The surface covered by the binder ran from the end of a helix, across two neighboring strands and their turns, to a loop near the C-terminus. It offered exposed backbone for hydrogen bonding, along with aromatic, aliphatic and charged side chains. It belonged to a HicA-family addiction module toxin from Candidatus Peregrinibacteria, or possibly one domain of that protein.

Target sequence: MPDFPEVPQERAARAFERLGFTVDRNKGKGGHYKVYGPSGKFTILPSHLRAKGLRCNIAKFIEREDVSLEAFREEL

The binder was a nanobody, numbered sequentially here rather than by an antibody convention.

Starting design: QVQLVESGGGVVQAGGSLRLSCAASGSISEILSSAWYRQAPGNVRRLVAAINWDSGGTNYEDSVRGRFTISRDNAENTVSLQMNSLKPEDTAIYYCNVLFRDSSGQIVQASWGQGTQVTVSS

All structures and binding effects below were computed, and nothing was measured at the bench.

At the start, the binder's CDR2 lay along target E17 to F21, with N52, S55 and T58 hydrogen bonding to the backbone and N59 resting on target L19 and V67. Framework residues Y37, R46 and L47 met target P38, S39 and D66. L32 of CDR1 touched target T22. In CDR3, L99 and I107 lay against target Y36, while N97 and Q109 bonded to the backbone of the turn just beyond it. Each variant was built on the best design so far, the incumbent, and compared with it.

The first variant combined N52→H and G57→I in CDR2, and computed binding went down sharply. Binder N52 had sat against target G20 and bonded to the backbone of F21, while binder G57 had skimmed target E17 to G20. The variant could not be docked with confidence. Both mutations added bulk close to the target's main chain, so either could have caused crowding.

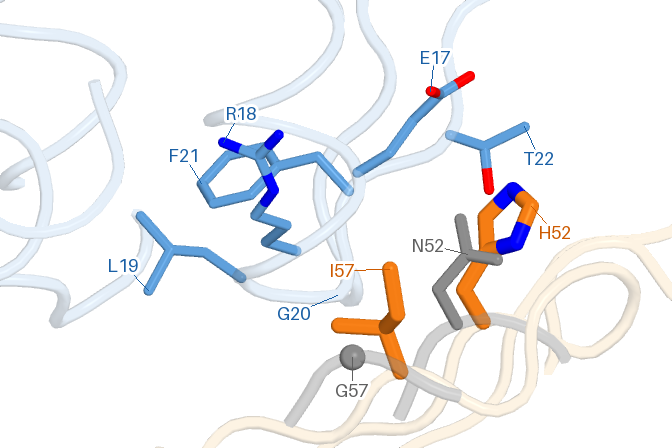
N52→H and G57→I beside target E17 to T22, with old side chains in gray, new ones in orange and target residues in blue. Here and below, any dashes link polar atoms that lie close in one sampled model; the text goes by what most predictions agree on, which may be fewer bonds.

With W53→F in CDR2 and N97→T in CDR3, the design was predicted to bind better. Neither aromatic residue at binder position 53 made lasting contact with the target. Binder N97 had bonded to the backbone of target P38 and S39, and threonine kept only the bond to P38. These contacts did not explain the gain, and neither mutation could be credited alone. Both were carried forward.

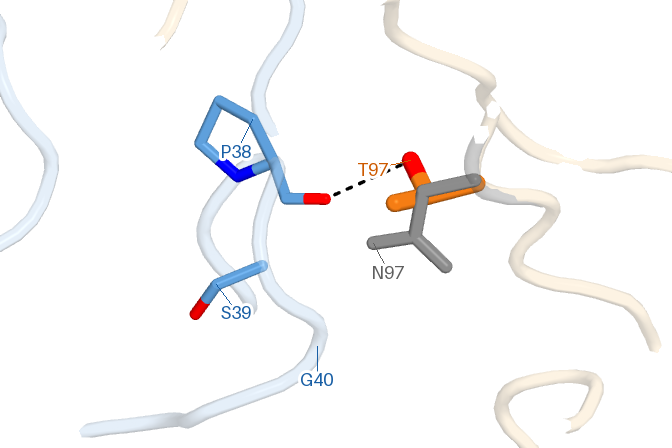
N97→T next to target P38, S39 and G40.

L99→V in CDR3 was expected to make a much weaker binder. The leucine had nestled against target T22 and Y36, whereas valine only grazed T22, G37 and G40. One carbon smaller, it probably buried too little nonpolar surface there.

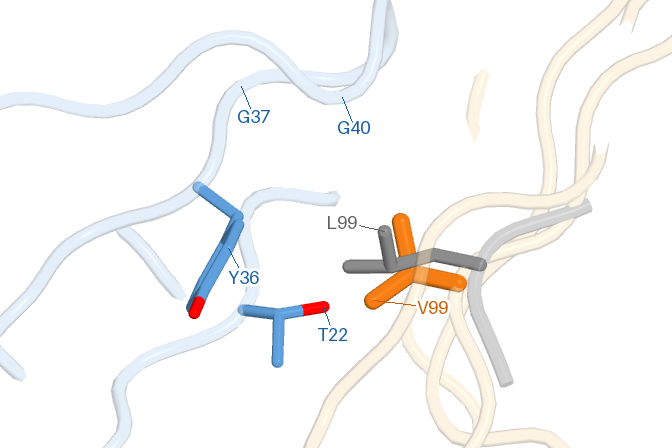
L99→V with target T22, Y36, G37 and G40.

The modelled interface deteriorated badly with L99→R. Leucine's fit against target T22 and Y36 gave way to a complex with no reliable orientation. Arginine is long and its charge is costly to bury, which likely made it a poor substitute in this spot.

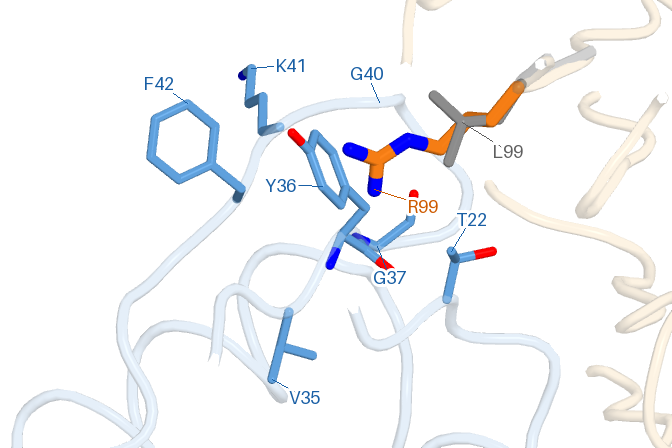
L99→R overlaid on the incumbent's pose, near target T22, Y36 and G40.

After I107→L, also in CDR3, computed binding fell steeply. Isoleucine had lain against target D24 and Y36. Leucine merely brushed D24, K34 and Y36, and the nanobody settled in a different pose. Because the two side chains are isomers, the result suggested that shape mattered beyond hydrophobicity alone.

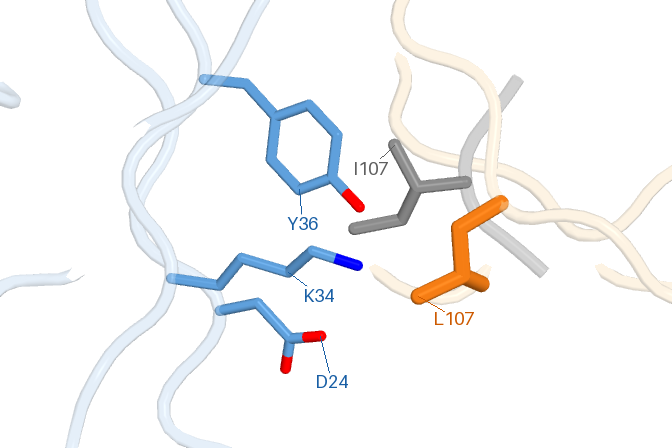
I107→L with target D24, K34 and Y36.

The N52→I variant was predicted to bind far worse. In the incumbent, this CDR2 asparagine touched target E17 and G20 and bonded to the backbone of F21; with isoleucine, no dependable complex emerged. A hydrocarbon side chain cannot make that bond, and may have left a backbone group covered but without a partner.

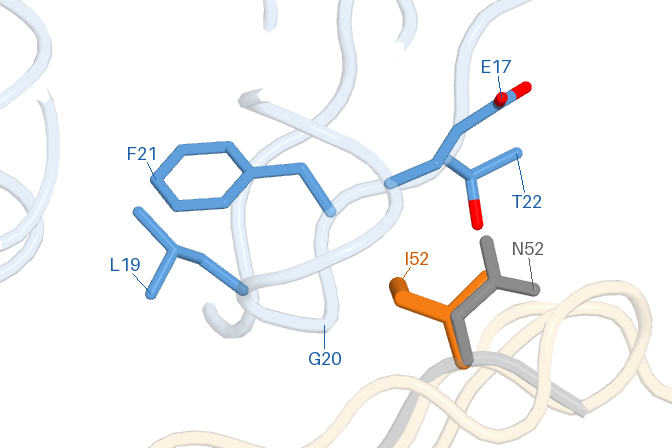
N52→I superimposed on the incumbent's pose, beside target E17, G20 and F21.

Pairing L32→S in CDR1 with I107→T in CDR3 gave a design expected to be a weaker binder. Serine still touched target T22, as leucine had. Threonine kept isoleucine's contact with target Y36 but lost D24. Both replacements were smaller and more polar, so reduced nonpolar burial at either site was a plausible cause.

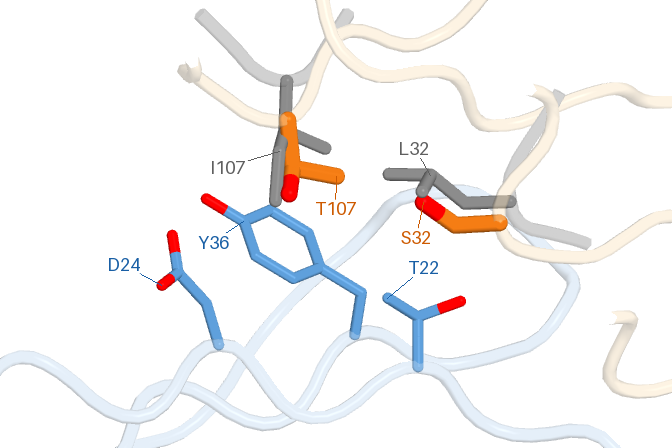
L32→S and I107→T with target T22, D24 and Y36.

A35→Y and T97→L together sent computed binding far down. The CDR1 alanine had been just within reach of target P38, and binder T97 had bonded to that proline's backbone. The variant found no convincing placement. Tyrosine may have been too large for the space, and leucine had no hydroxyl to offer, but the two effects could not be separated.

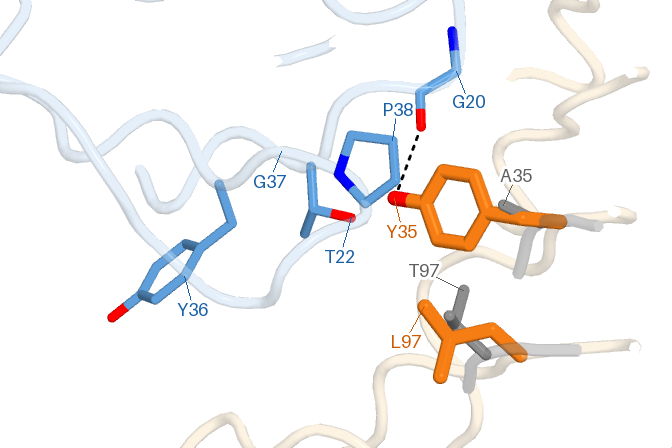
A35→Y and T97→L around target Y36, G37 and P38.

Introducing I51→P in CDR2 made the modelled interface deteriorate severely. The isoleucine had only faint contact with target G20, yet the variant's docking became uncertain. Proline restricts the backbone and lacks an amide hydrogen, so it may have distorted the strand that positions binder N52.

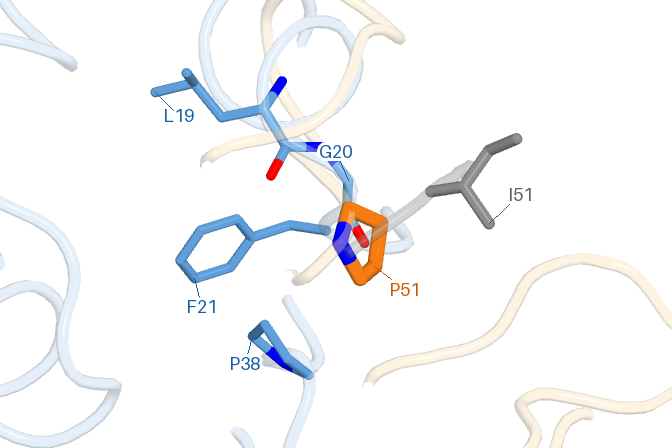
I51→P placed on the incumbent's pose, near target L19, G20, F21 and P38.

A variant carrying S33→R in CDR1 and N59→L in CDR2 was expected to be a far weaker binder. In the incumbent, S33 hydrogen bonded to target T22, and N59 rested on target L19 and V67. No trustworthy arrangement replaced these contacts. Arginine might have overfilled the serine's place, although leucine's share of the loss remained unknown.

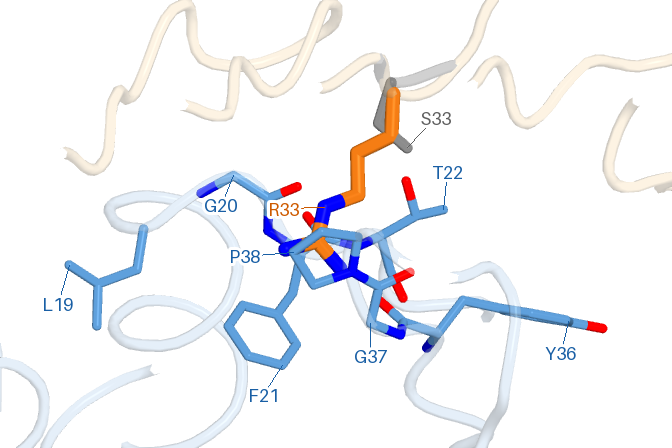
S33→R overlaid on the incumbent's pose, with target T22, Y36 and their neighbors.

With L99→Y, the nanobody was predicted to bind much worse. Tyrosine kept leucine's contact with target Y36, exchanged T22 for P38, and bonded to the backbone of G37 and G40. Nearby, binder I107 gained contact with target T22, and binder Q109 moved its backbone bond from target S39 to P38. The large ring apparently forced a rearrangement that its new hydrogen bonds could not repay.

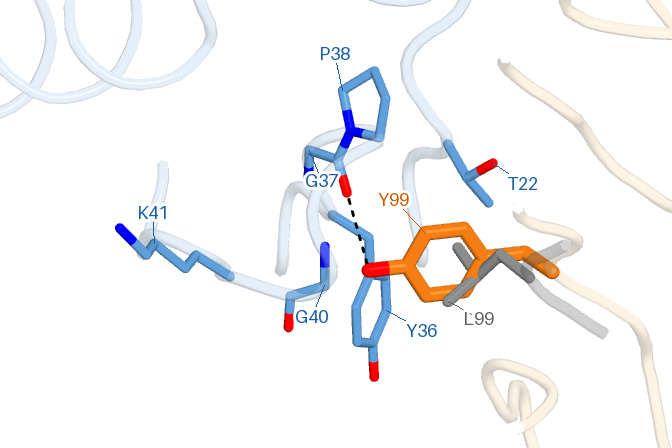
L99→Y among target T22, Y36, G37, P38 and G40.

Computed binding went up with Q106→E in CDR3. Glutamine had made no persistent contact, while glutamate came just within reach of target K27. Attraction between opposite charges could have helped, though so light a touch made this explanation tentative. The variant became the incumbent.

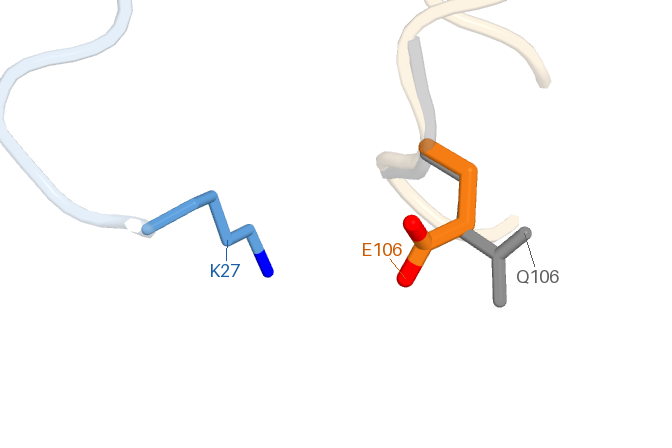
Q106→E and target K27.

L99→E yielded a design predicted to bind far worse. Where leucine had fitted against target T22 and Y36, glutamate supported no well-defined complex. Those neighbors offered no positive charge, so stripping water from a carboxylate there was probably too costly.

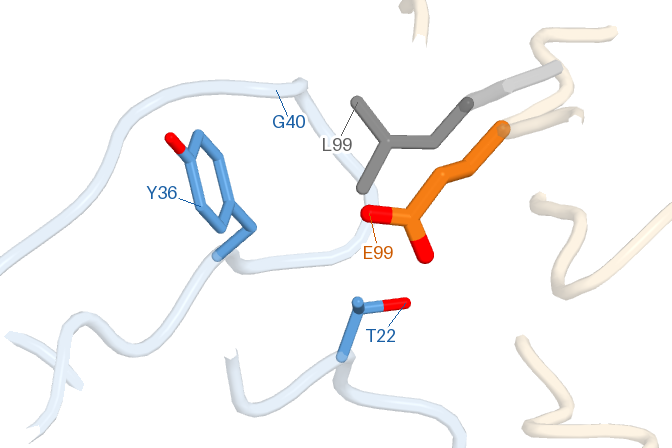
L99→E superimposed on the incumbent's pose, near target T22, Y36 and G40.

L99→I left computed binding about the same, and the incumbent stayed. Isoleucine settled against target G40 in place of T22 and Y36. This suggested that a nonpolar side chain of leucine's size could serve even when its exact partners changed.

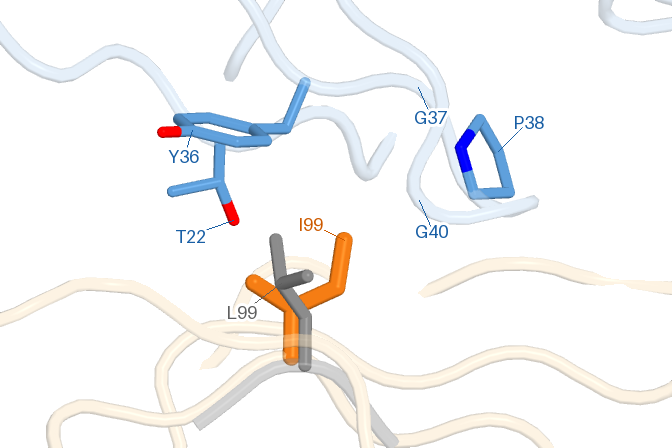
L99→I with target T22, Y36 and G40.

The modelled interface deteriorated greatly under G57→N. The CDR2 glycine had lightly touched target E17, R18 and G20. Asparagine pressed against R18, but binder S55 and T58 lost their bonds to the backbone of target E17 and R18, respectively. Glycine presumably allowed a close approach or a loop conformation on which those bonds depended.

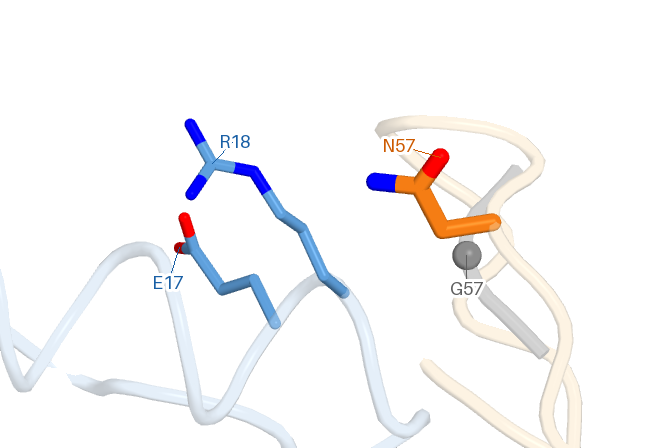
G57→N beside target E17 and R18.

L99→M combined with I107→Y was expected to give a weaker binder. Methionine preserved leucine's contacts with target T22 and Y36, and tyrosine added T22 to isoleucine's D24 and Y36. Binder Q109 gained packing against target S39, while binder L32 lost touch with T22. The ring may have displaced L32, but neither mutation was tested alone.

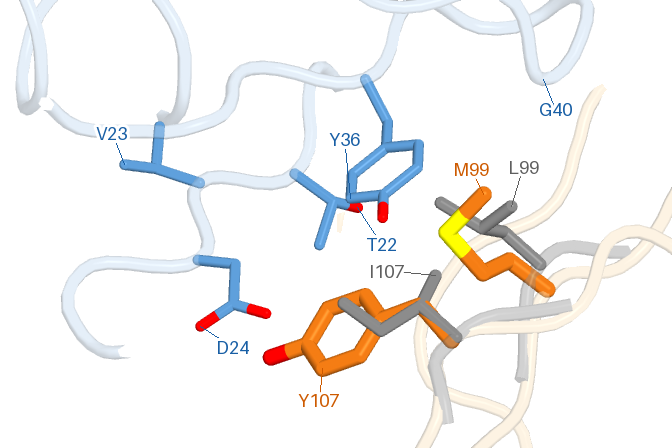
L99→M and I107→Y with target T22, D24 and Y36.

When N52→F and N59→Y were made together in CDR2, computed binding dropped a long way. Binder N52 had met target G20 and the backbone of F21, and binder N59 had met target L19 and V67. The variant had no credible docking. Phenylalanine could not supply asparagine's hydrogen bond, though this pair by itself could not assign the blame.

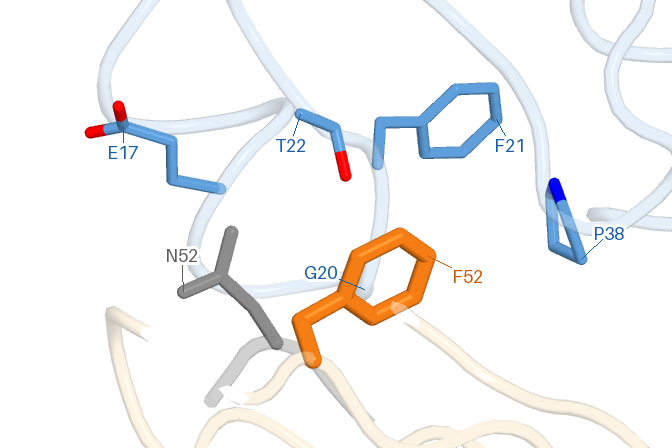
N52→F near target E17, G20, F21 and T22.

Made alone, N59→Y was predicted to bind better, and it replaced the incumbent. Tyrosine retained the contacts with target L19 and V67, extended to S68 and A71, and bonded to the backbone of S68. Its ring probably suited this largely nonpolar patch while still offering a polar group. The result also pointed to N52→F as the source of the preceding loss.

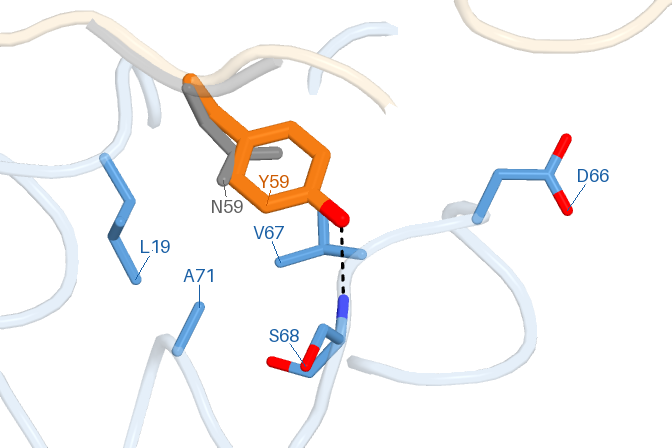
N59→Y against target L19, V67, S68 and A71.

That variant was the best overall, carrying W53→F, N59→Y, N97→T and Q106→E. Its modelled interface was a confident one, and it was predicted to bind far better than the starting design.

Final design: QVQLVESGGGVVQAGGSLRLSCAASGSISEILSSAWYRQAPGNVRRLVAAINFDSGGTYYEDSVRGRFTISRDNAENTVSLQMNSLKPEDTAIYYCTVLFRDSSGEIVQASWGQGTQVTVSS

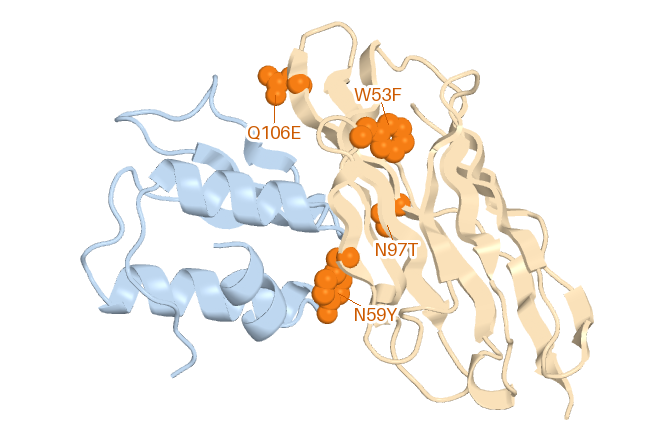
The whole final complex, with the target in pale blue, the binder in pale orange and side chains that differ from the start as orange spheres.

Along target E17 to F21, the predictions favored a CDR2 able to lie close and hydrogen bond to backbone, with asparagine at binder position 52, glycine at 57, and S55 and T58 in place. Around target P38 and S39, the best design kept small residues at binder positions 35 and 50, packing from Y37 and L47, and hydrogen bonds from Y37, T97 and Q109. Against target T22, D24 and Y36, the predictions favored leucine or isoleucine at binder position 99 and isoleucine at 107, with L32 and S33 alongside. Gains came toward the edges, from tyrosine at binder position 59, spanning target L19 to A71, and glutamate at 106, near target K27.

The predictions argued against proline at binder position 51, replacing N52 or G57, changing the shape of I107, and putting a smaller, charged or aromatic side chain at 99. Added contacts did not reliably raise computed binding, and they accompanied losses when neighboring residues gave up their own hold on the target.